Interviewer: The target is the phosphate regulon transcriptional regulatory protein PhoB from Asticcacaulis biprosthecium, possibly just one domain: MAIVEDDPYISDLLTIRLRMAGYDSFVVDNGLLAPSVIADRMPDGIFLDLGLPGQDGFAVLKSLDTNELTRAIPVMIITAHGDRQEKTRAEAHGIVHFLVKPFNDQELLARTSIMLNEDGPRRLIGPVTYI

The starting binder is a nanobody, numbered sequentially rather than by an antibody scheme: QVKLQESGGGLVQPGESLTLSCAVSVRLFDLALLGWYRQAPGKQREMVASITRFGYAVYLDSVKGRFTVSRDNTKNTVKLQMNSLKPEDTAIYYCNALLRRDFNEPDYWGQGTQVTVSS

Computed backbone of the complex, before any changes:
């Protein structure tokens, strides 16, 4: 799992909750580097915080979409807002998975499982990998 | 040199308590996610508890309410208080440190300390 998040409180929380559930993860705290790191690692899924300071989270999505290898990787949007405009814009990129802050571990894990097994149009069907 | 060193394991009776302690090198202590894992004979290693640099903690469901992980910033130690111990808690307990800045850097592990709860 890739975590694109600059807030260490959130990335730390995601890391330990995912690891407790058996998911391995890595953090990218710079949105400009995220597409290249993701293309190199080819994670099973991506958590993307739209609230990256000085960076447009939708620009990260656009970069992932232009690479045919990474456009299939499912994305979970992490957001403090989840308003209609933000949701509509994300849906234009094929994103149907959202996690609104604050969230609990049950919500995180349930949405992660759905994303990896019953993803929408952004991904090819693939197995969940554990390490 | 040794980056993680566990202590405090031993043999106890059911219902008793133990405190595990892990001395962590100064560099790792401030930068890493710290936690405790355990491995019983014939089983896979499992996370028991983990604590973030900011004090947020998660626990394995079967130990929740009985175990408490904490940080001592003055001694650079992470502790696991284990109360109401049960025979199923018998395992080797490992201290773990995870740096999130480099995807290729492996976890740091202690040598482990044995905890045995009499049946």

Where does it sit?

Designer: CDR1, CDR2 and part of the framework cover a target helix bearing hydrophobic Y9, L13, I16 and M20 among charged D12, R17 and R19. CDR3 reaches the target's F26, V27 and R41. Binder R53, R101 and D107 form salt bridges with target D12, D29 and R19, respectively. Every structure and outcome here is a computed prediction, with nothing measured.

Interviewer: The start is our first reference. In CDR2, T52 rests against target D12 and I16, and V58 against I16 and M20. Say we engineer T52Q/V58L. Gain, loss, or no real change in binding?

Designer: A large predicted loss, so the reference stays. The variant cannot be placed reliably on the target. The longer side chains may crowd target I16, but their effects can't be separated.

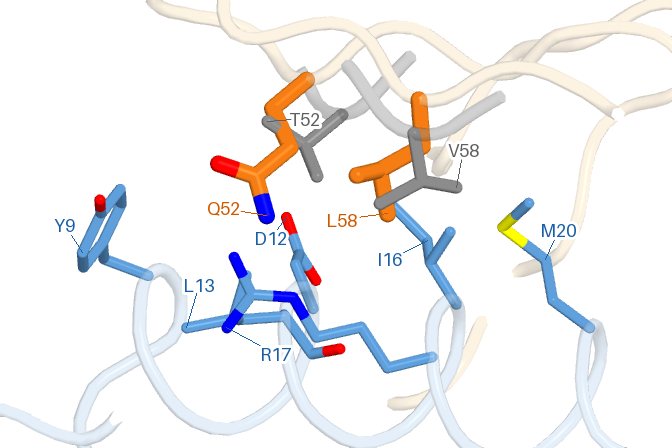
T52Q/V58L near target D12, I16 and M20, with old side chains gray, new ones orange and target residues blue. These views use one predicted model apiece and draw its polar contacts as dashes; the description keeps to bonds found in a majority of the models.

Interviewer: F103 in CDR3 lies against target F26 and R41. Does F103Y give better affinity than the reference has?

Designer: No, predicted affinity is about equal, and it isn't adopted. The tyrosine only grazes target R41, and its hydroxyl apparently adds nothing useful in this pose.

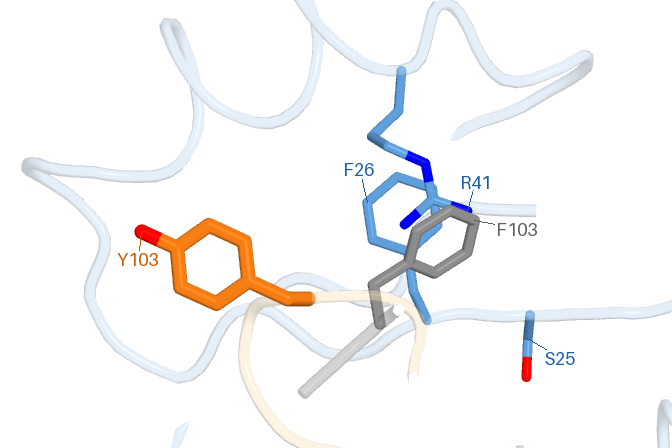
F103Y with target S25, F26 and R41.

Interviewer: L33 in CDR1 touches target D12, T15 and I16. Y56 in CDR2 contacts target L13, I16 and R17, hydrogen bonding to the last. Summarise the consequence of L33K/Y56F.

Designer: Greatly reduced binding is predicted, with no dependable pose, so both are dropped. Lysine may put a charge against hydrophobic I16 on the target, while phenylalanine lacks the hydrogen-bonding hydroxyl. Either could be responsible.

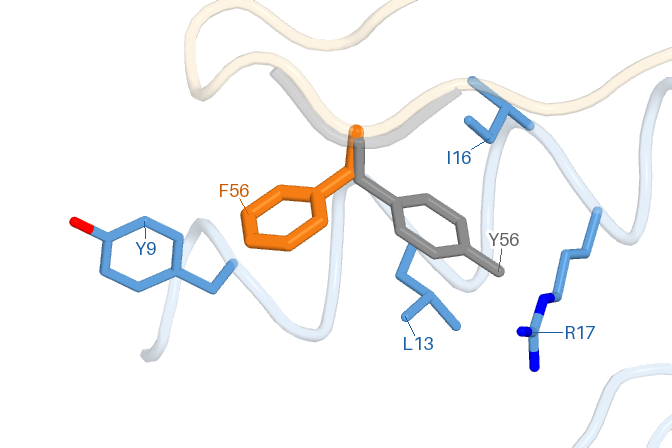
Y56F laid onto the earlier design's pose, with target Y9, L13, I16 and R17.

Interviewer: Say we make T52N/F103K, changing the threonine on target D12 and I16 and the ring on target F26 and R41. Gain, loss, or neither?

Designer: A large computed loss, and neither is kept. The placement is too uncertain to read contacts. Asparagine may suit target I16 less than threonine's methyl group does, or target R41 may repel the lysine.

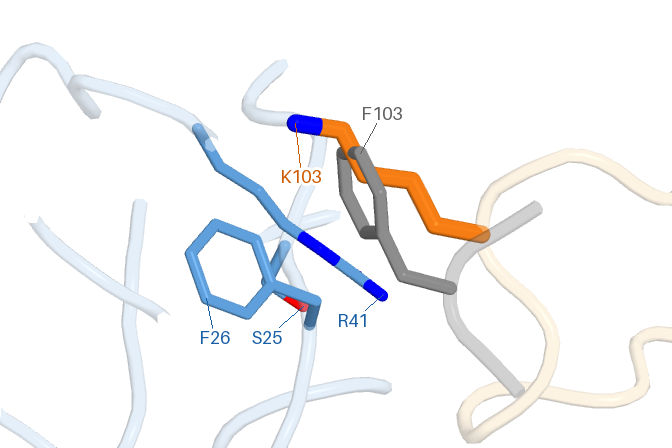
F103K with target S25, F26 and R41.

Interviewer: Binder V58 covers target I16 and M20, and binder F103 still meets F26 and R41. Does V58I/F103I improve affinity?

Designer: No, modelled affinity is about equal, so the reference stands. I58 keeps valine's partners, suggesting room for a slightly larger beta-branched residue. I103 retains only target R41, so the ring's contact with F26 seems dispensable.

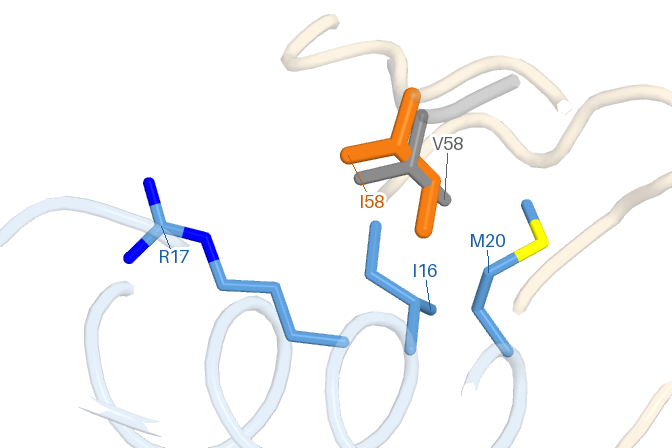
V58I with target I16, R17 and M20.

Interviewer: Y59 in CDR2 just brushes target M20, while R100 in CDR3 lies along target T15 and V27. How would you summarise Y59E/R100Y?

Designer: Reduced predicted binding, so it is set aside. E59 stays marginal. Y100 contacts target D12 and T15 and makes a backbone hydrogen bond with V27. Binder R53 and F54 gain packing on D12 as L33 loses it. This rearrangement or the more negative charge may hurt near an acidic site, but neither mutation is isolated.

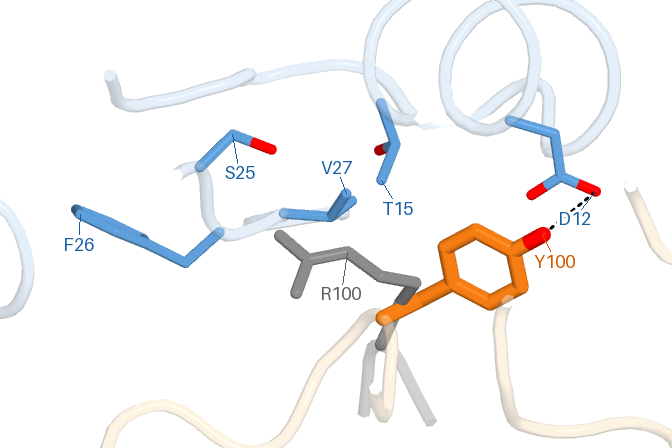
R100Y with target D12, T15 and V27.

Interviewer: Suppose we introduce L33P/Y56I, replacing the leucine on target D12, T15 and I16 and the tyrosine on target L13, I16 and R17. Gain, loss, or no real change?

Designer: A predicted gain, and this becomes the reference. P33 touches target D12 and I16, while I56 sits against target Y9 and L13, giving up the R17 hydrogen bond. Binder R53 adds a backbone hydrogen bond to D12, and L98 replaces R100 against target T15. Smaller nonpolar side chains may let the loops settle better on the helix, though the credit belongs to the pair.

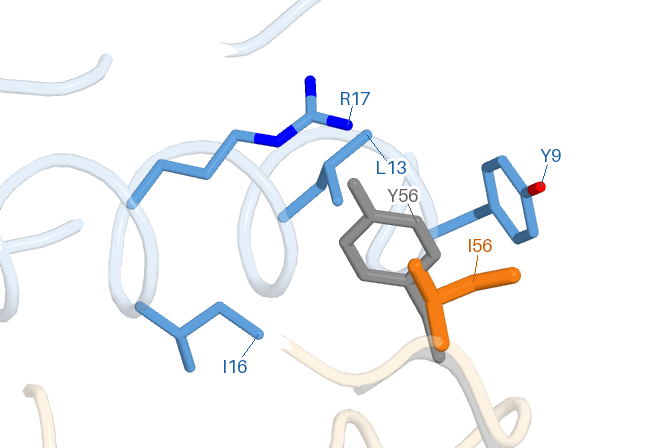
Y56I with target Y9, L13, I16 and R17.

Interviewer: In this reference, binder F103 has a backbone hydrogen bond to target R41. Does F103Y give better affinity here?

Designer: Yes, better predicted affinity, and it is carried forward. Y103 keeps that bond and also leans on R41, although framework Y37 loses its hydrogen bond to target R19. The same mutation is neutral in the starting design, so its value probably depends on how CDR3 sits after L33P/Y56I.

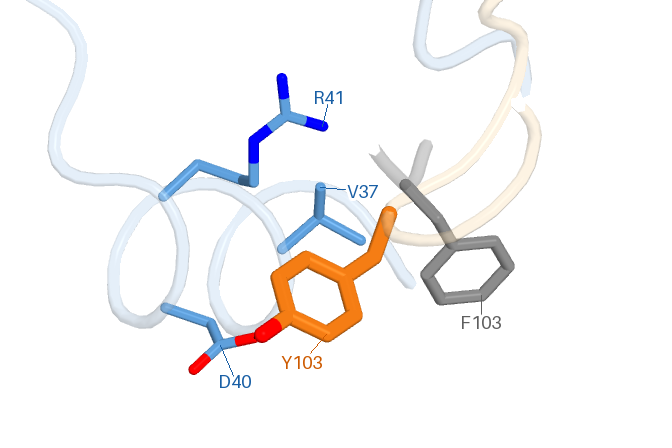
F103Y with target V37, D40 and R41.

Interviewer: Binder P33 now touches target D12, T15 and I16. Summarise what P33Y does.

Designer: Binding is predicted to fall, so proline stays. Tyrosine keeps those partners and hydrogen bonds to D12 and T15, and target R19 gains hydrogen bonds too. But binder R53 loses its backbone bond to target D12, I56 leaves target L13, and L98 leaves target T15. The bulky ring seems to win its bonds by unseating other residues.

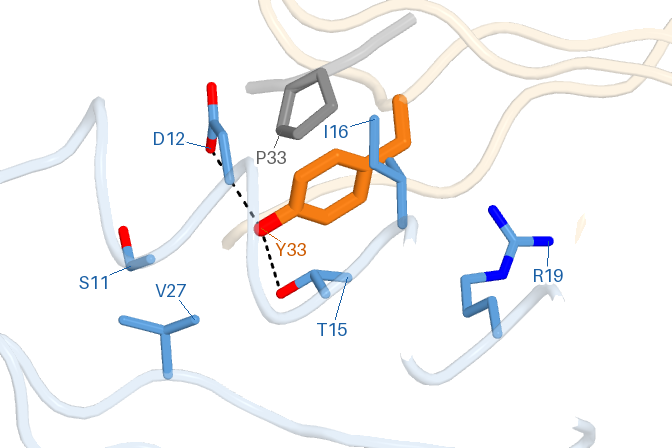
P33Y with target D12, T15, I16 and R19.

Interviewer: A32 in CDR1 skims target D12, and E105 in CDR3 has no lasting contact. Say we build A32L/E105N. Gain, loss, or neither?

Designer: A modelled loss, so both are left out. Neither new residue holds onto the target, while binder T52 and I56 lose target I16 and L13, respectively. The harm may be indirect, through a shift of CDR2.

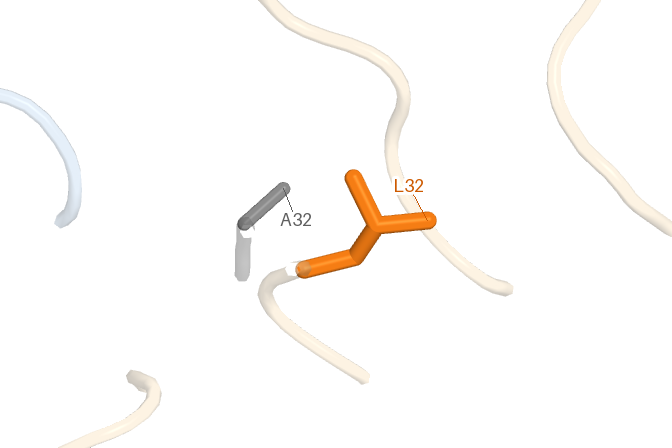
A32L, with no target residue near enough to draw.

Interviewer: N104 in CDR3 has no stable target partner either. Does N104R improve affinity?

Designer: No, expected affinity is about equal, and the reference is unchanged. The arginine finds no regular partner, which may be why it matters so little.

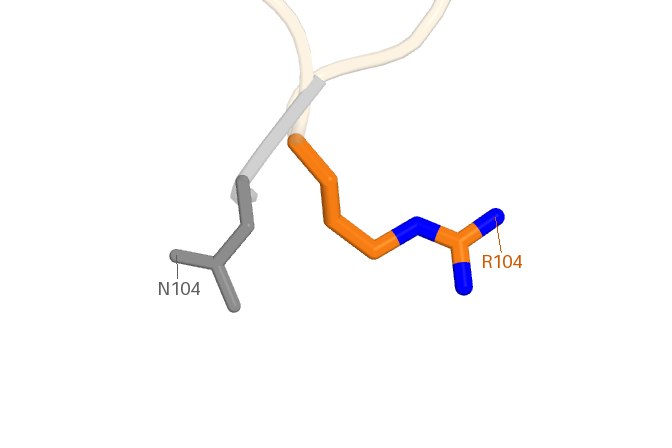
N104R, with no target residue near enough to draw.

Interviewer: Then summarise A32L/N104R, which replaces that unengaged asparagine and the alanine skimming target D12.

Designer: Reduced binding in the prediction, so it isn't kept. L32 makes no consistent contact, and R104 only brushes target R41. Since N104R alone is neutral and both A32L variants fare worse, leucine is the likely cause, though the contacts don't show why.

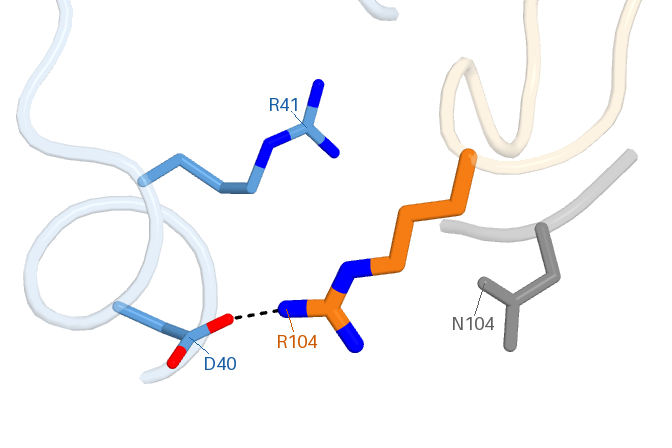
N104R with target D40 and R41, the old binder laid onto the new pose.

Interviewer: In CDR3, D102 lightly touches target V27 and R41, and D107 pairs with target R19. Say we engineer D102G/D107E. Gain, loss, or no real change?

Designer: No real change is predicted, so the aspartates remain. G102 makes backbone hydrogen bonds with target V27 and R41, and E107 preserves the salt bridge. Binder Y37 and Y103 gain hydrogen bonds to target R19 and S36. Glycine's flexibility might offset these additions.

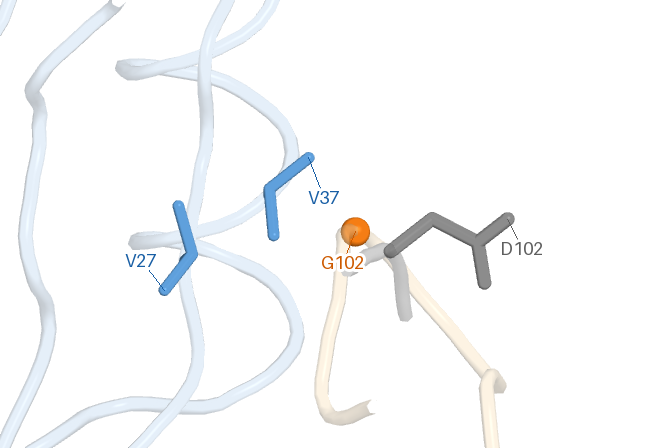
D102G with target V27 and V37.

Interviewer: Neither D30 in CDR1 nor N104 in CDR3 steadily contacts the target. Does D30S/N104R give better affinity?

Designer: Yes, computed affinity is better, making this the reference. S30 remains unengaged and R104 merely grazes target R41, so contacts don't explain it. Given N104R's neutrality alone, D30S or the combination seems to matter. A more positive binder may suit the site's aspartates.

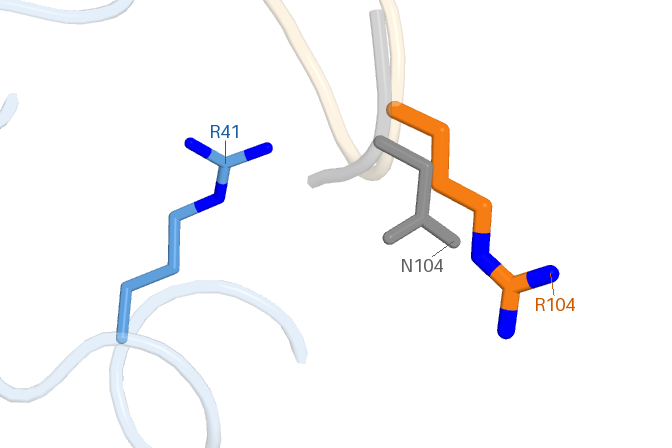
N104R with target R41.

Interviewer: Binder P33 still sits on target D12, T15 and I16. Summarise P33L, which restores the starting residue.

Designer: Reduced predicted binding, so proline is retained. Leucine touches the same residues, but binder L98 loses target T15, and binder R100 trades target D24 and F26 for a salt bridge with D12 and packing on V27. As with tyrosine, a larger residue here seems to disturb CDR3.

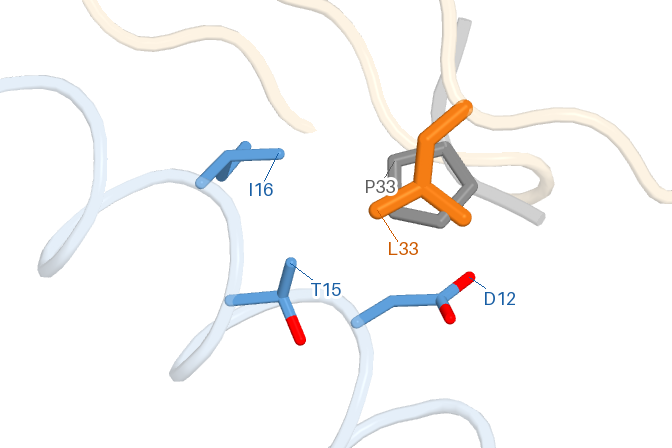
P33L with target D12, T15 and I16.

Interviewer: Binder Y59 scarcely reaches target M20. Binder R100 forms a salt bridge with target D24, rests on F26 and bonds backbone to backbone with V27, though close to the positive R41. Say we make Y59N/R100L. Gain, loss, or neither?

Designer: A predicted loss, and the reference holds. N59 stays peripheral. L100 keeps target F26 and the backbone bond but has no salt bridge, and binder P33, T52 and D102 shed contacts too. Losing arginine is a plausible cause, but both variants that replace it also change Y59.

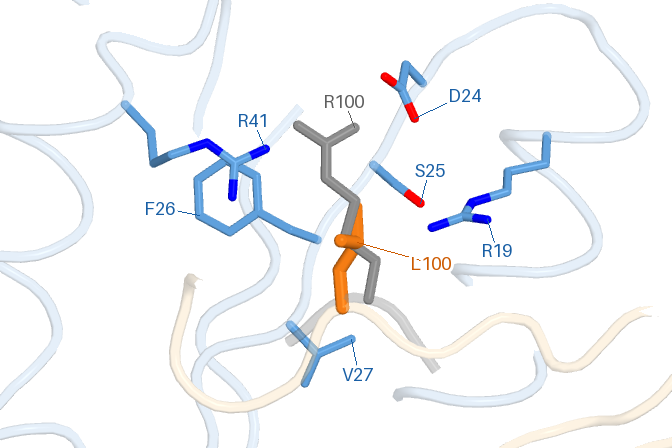
R100L with target D24, F26, V27 and R41.

Interviewer: Which design comes out best overall?

Designer: The one carrying D30S/L33P/Y56I/F103Y/N104R. It is predicted to bind far better than the start, with moderate confidence in the modelled interface. Its sequence is: QVKLQESGGGLVQPGESLTLSCAVSVRLFSLAPLGWYRQAPGKQREMVASITRFGIAVYLDSVKGRFTVSRDNTKNTVKLQMNSLKPEDTAIYYCNALLRRDYREPDYWGQGTQVTVSS

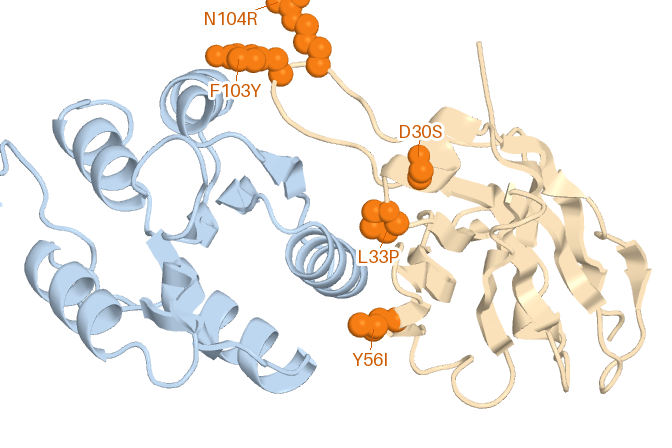
The final complex, with the target pale blue, the binder pale orange and side chains that differ from the start as orange spheres.

Interviewer: What does this target want from a binder?

Designer: The predictions favor compact, largely nonpolar side chains against the target helix around Y9, L13, I16 and M20. On the binder, that means proline at 33, isoleucine at 56 alongside it, threonine at 52, and valine or isoleucine at 58, with M47, S50, F54 and L98 completing the cover.

Around that patch, they favor complementary charges: binder R53, R100 and R101 facing target D12, D24 and D29, and either acidic residue at 107 facing target R19. CDR3 bonds through its backbone to target V27 and R41, and in the final design its Y103 lies against target V37 and D40. Serine at 30 with arginine at 104 also helps, for unclear reasons.

They argue against leucine at 32 and larger residues at 33. Less certainly, because those mutations come in pairs, they discourage amide side chains at 52 and replacing R100 together with Y59. Extra hydrogen bonds appear to be a poor trade when they disturb packing on the helix.